User: How does a nanobody grip a site made mostly of loops, where greasy side chains sit among charged and polar ones? The target is a Rieske (2Fe-2S) protein from Acinetobacter.

Target sequence: MQAHSLISWSSLKPLQPAYALAVNVDLMVLRLEDDDAEQVVVMYGRCQHRGALMADAHIQGDKIVCGLHGSHYIYKTGINPRYLNKNLQKFKAWGRERSGFCRFRRN

Starting nanobody: QVQLVESGGGSVQAGGSLRLSCAASGVTFKLLLMGWFRQAPGKQREFVAAIVVYGGRTYYADSVKGRFTITRDNAKNTMYLQMDSLKPEDTAVYYCNAVLGDRGYNNIIYWGQGTQVTVSS

Modelled complex:
């Protein structure tokens, strides 16, 4: 399984969803707050309702909320607790302080 | 193999209370979320409540907010649904579920066999 560079770390602001395209997949990249043990999450970047970009979504508590129709996903897992079959795939991801890039590994 | 066993169902008059339990056993991957769904005769299964294992965040369907409370005992992998102020429309088979996986990676959903709740007027 190969790691891929996604986006410069310095371009990410905490809790502001960002867009990346890798291996023909739209991705949502979310830098977490500095006191979080998991510094970044990366998930499939299209809402399961009509395909809106999750990079355009907003954060509400522990959820990322699609702006068009209000679908809610727990952003640390991609799970939609109301519709268990409509989750967003989460990928293993990390920041690299020395390189300045967020990276991910495809499953 | 993972198994979910519901208990605590039964019959009660409107305004009454019941407490459901769901015990998870055989958990071999990380338990991410547990929840309750219900299904009344002739209707689709609907969401009732869920609890996130890490952090304990809870979610409720609008129809049960303020009346139902979901909790979890971390030590026993058991969750509970306290159902107060029950109404005839709460009559259904209640199913527990569990979502396992590596923080959203390869999530697997398990369902229990269901427990009947009947609320008479």

Reply: It has to cover nonpolar surface while giving any polar group it buries a partner to replace water. All structures and outcomes here are computed, not measured, so real binding may differ. Numbering runs sequentially along each chain, not by an antibody scheme. Every swap is in the binder, and each candidate is built on and compared with the best design so far, which changes only when improved upon.

User: What does G104I do? This CDR3 glycine only grazes the target's T77 and K90.

Reply: The modelled interaction gets weaker. I104 finds no lasting contact, and a branched side chain may restrict a loop shape that glycine allows.

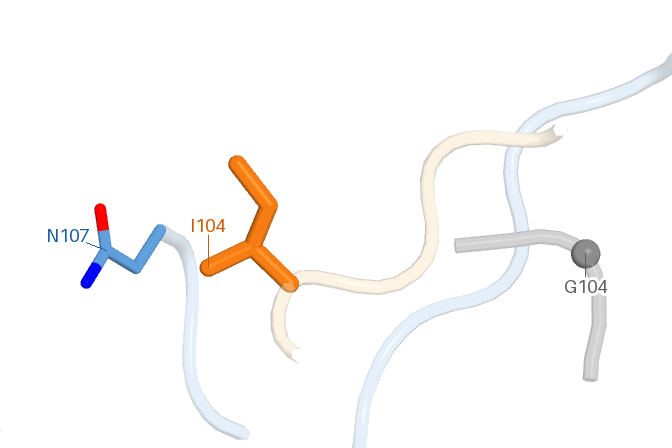
G104I near target N107, with the old binder overlaid on the new pose, the old residue gray, the new orange and target residues blue. The close-ups each come from a single predicted structure, whose polar contacts are dashed; only those that persist from model to model count as bonds in the text.

User: And Y59F+N97K+D102E? Y59 in CDR2 hydrogen-bonds to target D62 and rests against K63, I74 and P81. In CDR3, N97 touches target L84, while D102 has no regular partner.

Reply: These are predicted to impair binding greatly, leaving no reliable pose to read contacts from. A lysine charge beside nonpolar L84 could be costly, but the three swaps cannot be separated.

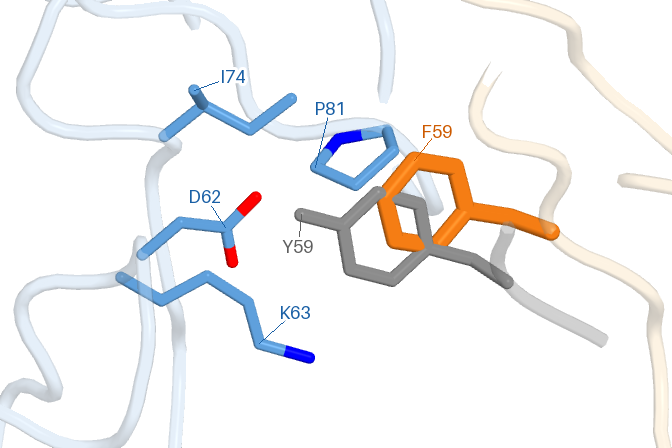
Y59F with target D62, K63, I74 and P81.

User: What about L32G+R103I+N107V? L32 in CDR1 lies against target I79. In CDR3, R103 brushes target K90, and the binder's N107 brushes target T77, I79 and N87.

Reply: The modelled interaction becomes much weaker, and its arrangement is uncertain. Glycine removes a side chain covering I79, which is one plausible cause.

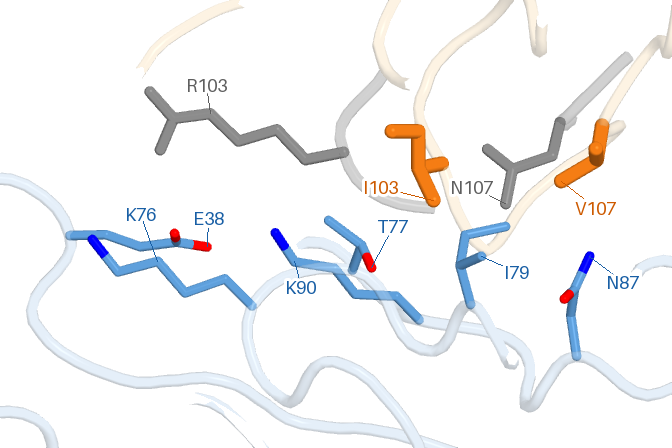
N107V and R103I with target T77, I79, N87 and K90.

User: How does D102N+G104S+I109M fare? D102 lacks a partner, G104 skims target T77 and K90, and I109 in CDR3 sits against target L84.

Reply: Predicted binding suffers badly, with no dependable placement. Longer methionine may fit poorly at L84, or the other swaps may reshape the loop.

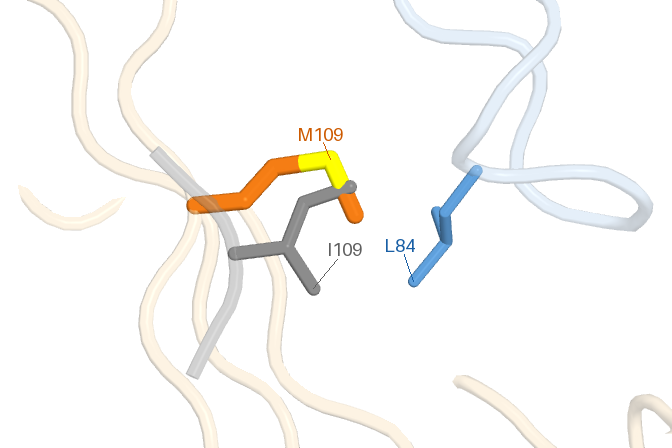
I109M beside target L84.

User: Take V99I+R103S+N107F. V99 in CDR3 touches target I79 and L84, R103 just reaches target K90, and binder N107 grazes target T77, I79 and N87.

Reply: The combination is predicted to impair binding. F107 settles against all three neighbours, but I99 keeps only I79 and S103 has no stable contact. The losses may outweigh what the ring adds.

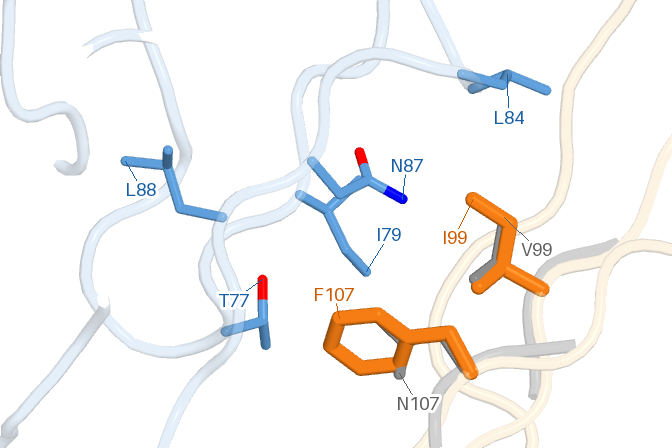
N107F and V99I with target T77, I79, L84 and N87.

User: What happens with N107L alone, at that same light contact with target T77, I79 and N87?

Reply: The modelled interaction gets stronger, making this the best design so far. L107 nestles against I79 and N87. Leucine is close to asparagine in size but nonpolar, so it probably covers I79 without burying an amide.

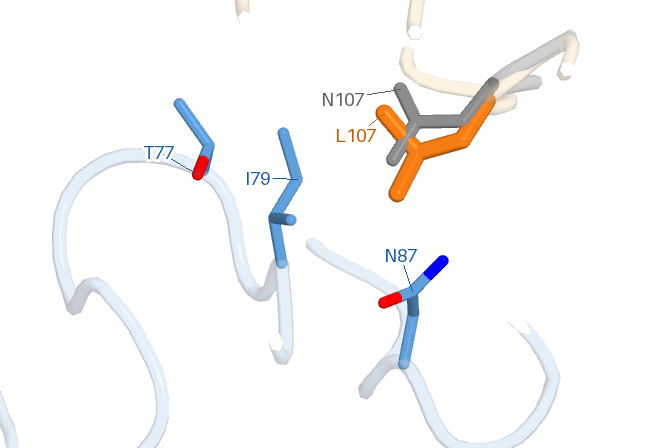
N107L with target T77, I79 and N87.

User: And Y59A+V99I+Y105L? Y59 contacts target D62, K63, I74 and P81, and V99 meets target I79 and L84. Y105 in CDR3 now lies along target K90 and K92, with a backbone hydrogen bond to Q89.

Reply: A large drop in binding is predicted, and no trustworthy pose emerges. Two rings disappear and position 99 grows, so the cause remains open.

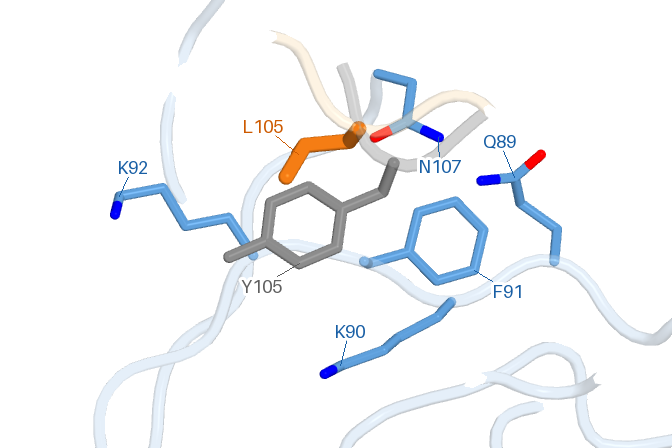
Y105L overlaid on the earlier design's pose, with target Q89, K90, F91 and K92.

User: What of V53T+L107N+I109V? V53 in CDR2 makes no consistent contact, L107 touches target I79 and N87, and I109 touches target L84.

Reply: This weakens the modelled interaction. T53 stays unengaged and V109 still meets L84, but binder N107 holds only I79. Giving up the leucine is the likely cost, given its benefit alone.

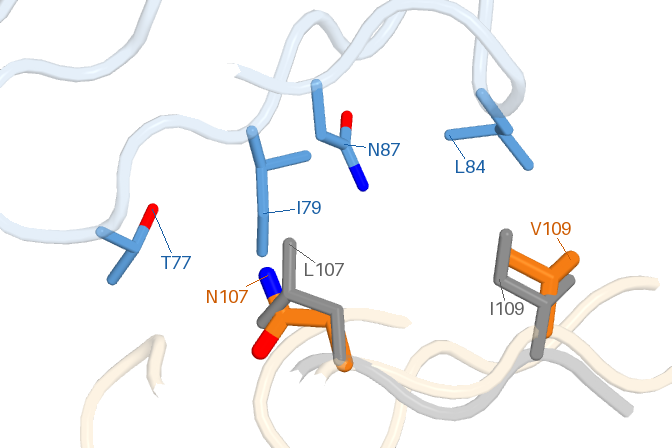
L107N and I109V with target T77, I79, L84 and N87.

User: How about V53T+R103P+I109V? Neither V53 nor R103 has a regular target partner at this point, and I109 rests on target L84.

Reply: The set is predicted to improve binding, and all three swaps enter the best design so far. T53 and P103 make no lasting contacts and V109 keeps L84, so contacts don't explain the gain. Proline may steady CDR3. The previous candidate shared the other two swaps, which points to keeping L107, adding P103, or both as the difference between them.

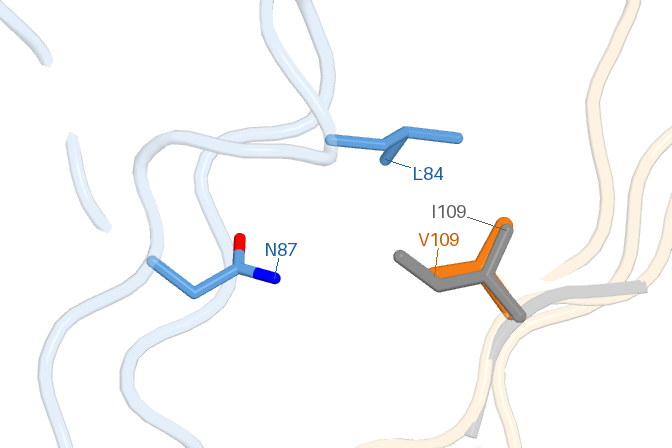
I109V with target L84 and N87.

User: Consider N97W+Y105K+L107Y. N97 meets target L84, and L107 meets target I79 and N87. Y105 lies on target K90, F91 and K92 and bonds to Q89 through the backbone.

Reply: The modelled interaction is far weaker, with no credible pose. K105 would put positive charge near two target lysines, and the new rings could crowd their neighbours.

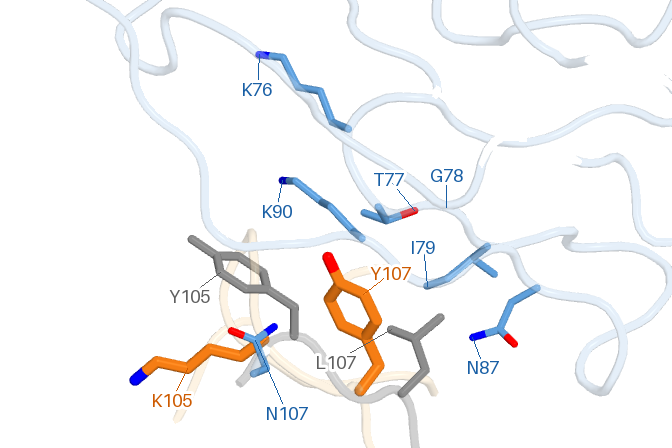
L107Y and Y105K with target T77, I79, N87 and K90.

User: What does G55S+G101E+G104N do? G55 in CDR2 and G101 in CDR3 have no steady contacts, while G104 now makes a backbone hydrogen bond to the target's N107.

Reply: Binding is predicted to improve, so these join the best design so far. S55 stays unengaged, E101 grazes target K90, and N104 keeps the backbone bond. Elsewhere, binder Y54 gains contact with target T77, while binder F37 loses target R82. Replacing glycines may firm up the loops, and glutamate may suit the nearby lysine, but no swap earns individual credit.

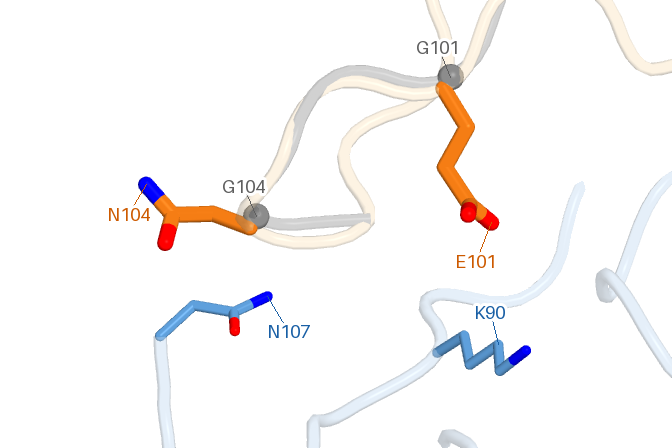
G104N and G101E with target K90 and N107.

User: And Y105D? The tyrosine lies against target K90, F91 and K92, with its backbone bond to Q89.

Reply: The modelled interaction gets weaker. D105 retains Q89, K90 and K92, adding a salt bridge to K92 and a hydrogen bond to its backbone. Binder E101 also forms a salt bridge with K90, and P103 a backbone bond with K92. Yet the F91 contact is gone. The ring's broad packing seems worth more than these polar links, which must compete with water.

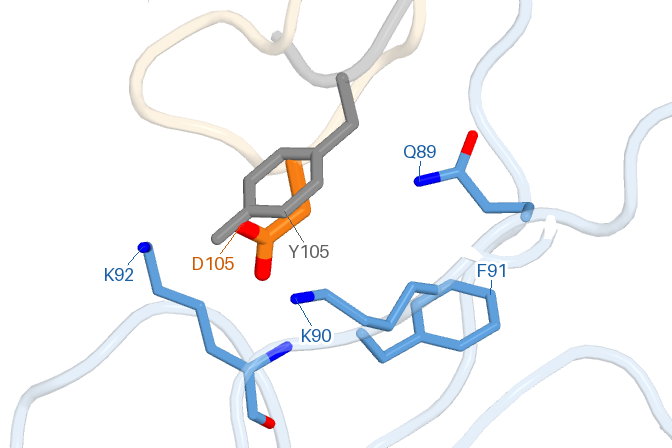
Y105D with target Q89, K90, F91 and K92.

User: What about Y59N, where the tyrosine bonds to target D62 and leans on K63, I74 and P81?

Reply: Predicted binding stays about level, so Y59 remains. N59 trades those contacts for a hydrogen bond to K63. Either that compensates, or the ring contributes less than its contacts suggest.

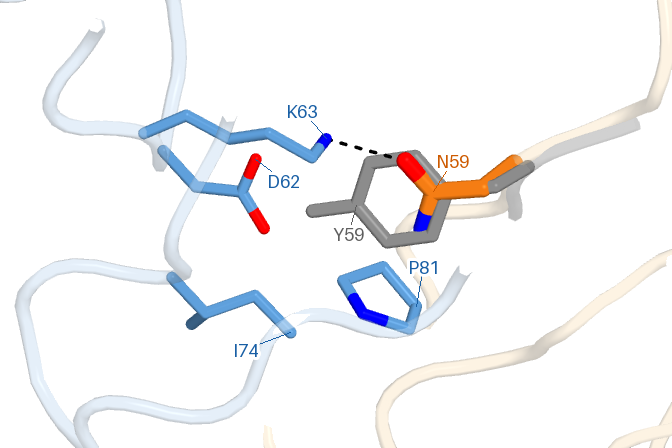
Y59N with target D62, K63, I74 and P81.

User: Take R57Y+Y59R+V99L. R57 in CDR2 touches target D62, Y59 spans target D62, K63, I74 and P81, and V99 touches target I79 and L84.

Reply: Together they are predicted to impair binding severely, and the pose becomes unreliable. R59 might repel K63, or L99 might be too bulky for its place.

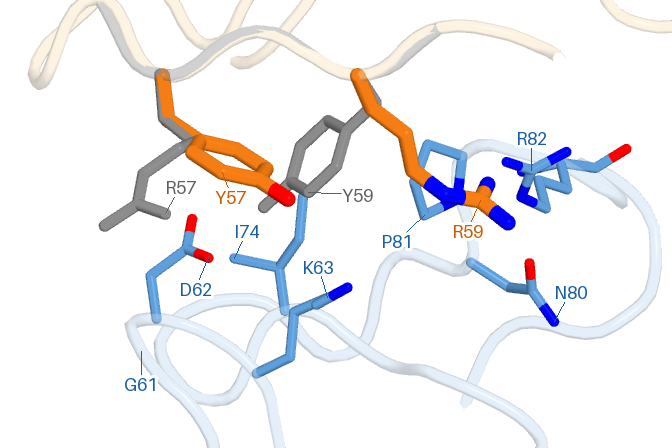
Y59R and R57Y overlaid on the earlier design's pose, with target D62, K63, I74 and P81.

User: How does L33I+N97W+N106S compare? L33 in CDR1 rests on target I79, N97 meets target L84, and N106 in CDR3 skims target Q89 and N107.

Reply: The modelled interaction loses strength. I33 keeps I79, S106 only brushes Q89, and W97 reaches both P81 and L84, but binder V99 loses L84. The tryptophan may displace an existing contact as it makes its own.

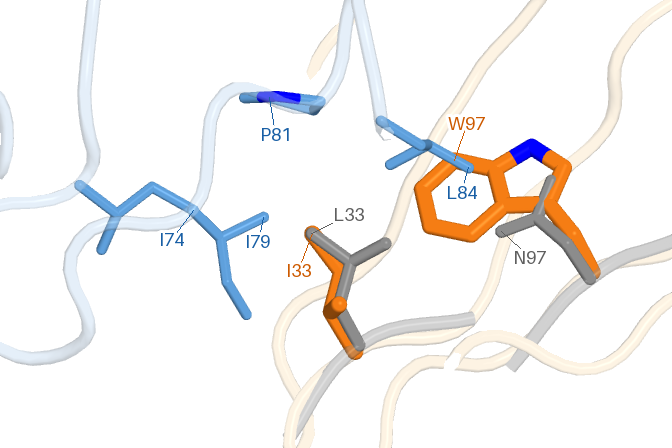
L33I and N97W with target I74, I79, P81 and L84.

User: And Y59I, replacing the tyrosine that contacts target D62, K63, I74 and P81?

Reply: It makes little predicted difference and is not carried forward. I59 touches only P81, and binder F37 regains target R82. With asparagine tolerated too, this position appears to need neither the ring nor its bond to D62.

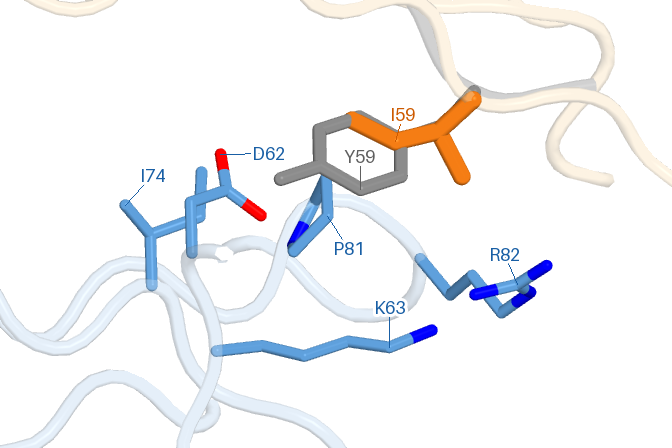
Y59I with target D62, K63, I74, P81 and R82.

User: What does F29L+R57V+V109I do? F29 in CDR1 has no regular partner, R57 touches target D62, and V109 touches target L84.

Reply: The modelled interaction is essentially unchanged, so the best design so far stands. L29 stays unengaged, V57 still touches D62, and I109 keeps L84. Unless effects cancel, the charge at 57 and an extra carbon at 109 matter little.

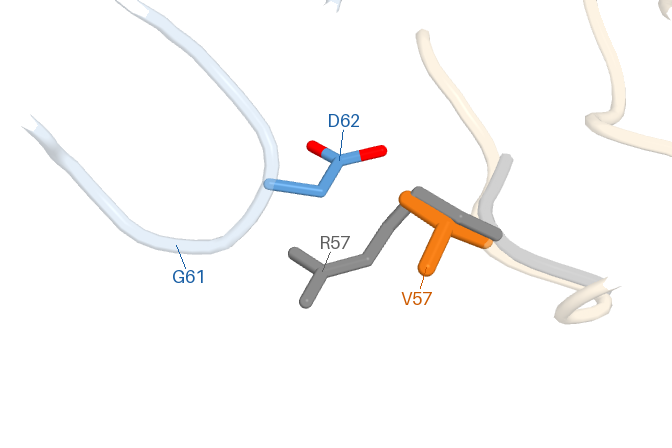
R57V with target G61 and D62.

User: Which design comes out on top, and what does this target want?

Reply: The overall best carries V53T+G55S+G101E+R103P+G104N+N107L+I109V. It is predicted to bind far better than the start, with a confidently modelled interface.

Final nanobody: QVQLVESGGGSVQAGGSLRLSCAASGVTFKLLLMGWFRQAPGKQREFVAAIVTYSGRTYYADSVKGRFTITRDNAKNTMYLQMDSLKPEDTAVYYCNAVLEDPNYNLIVYWGQGTQVTVSS

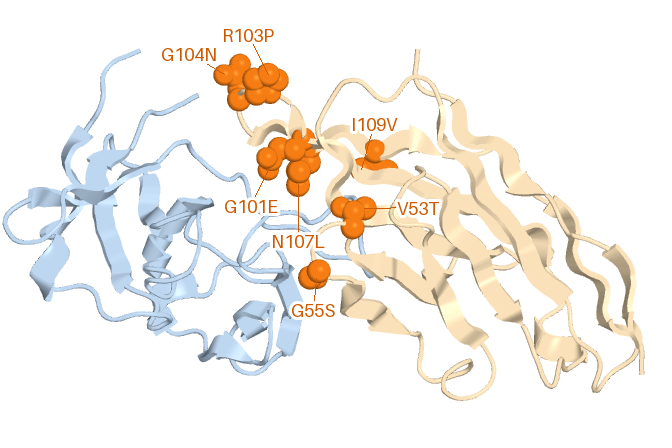
The whole final complex, with the target pale blue, the binder pale orange and side chains that differ from the start as orange spheres.

The predictions favor nonpolar cover for target I79 and L84. Binder L32, L33, V99 and L107 surround I79, and leucine over asparagine at 107 is the one gain traced to a single swap. L84 meets binder N97, V99, valine or isoleucine at 109, and the framework aromatics F37 and W111.

They also favor tyrosine at binder 105, lying across target K90, F91 and K92. Backbone hydrogen bonds link binder Y60, N104 and Y105 to target R82, N107 and Q89, respectively. Binder F47 covers target P81 and R82, and Y54 covers K76 and T77, though neither was varied. Binder 59, and probably 57, allow some freedom near target D62.

The predictions argue against trading Y105 for aspartate to gain a salt bridge, and against isoleucine at binder 104. Larger side chains at binder 97 and 99 are also best avoided: every candidate with one has weaker predicted binding, although other swaps always came with it.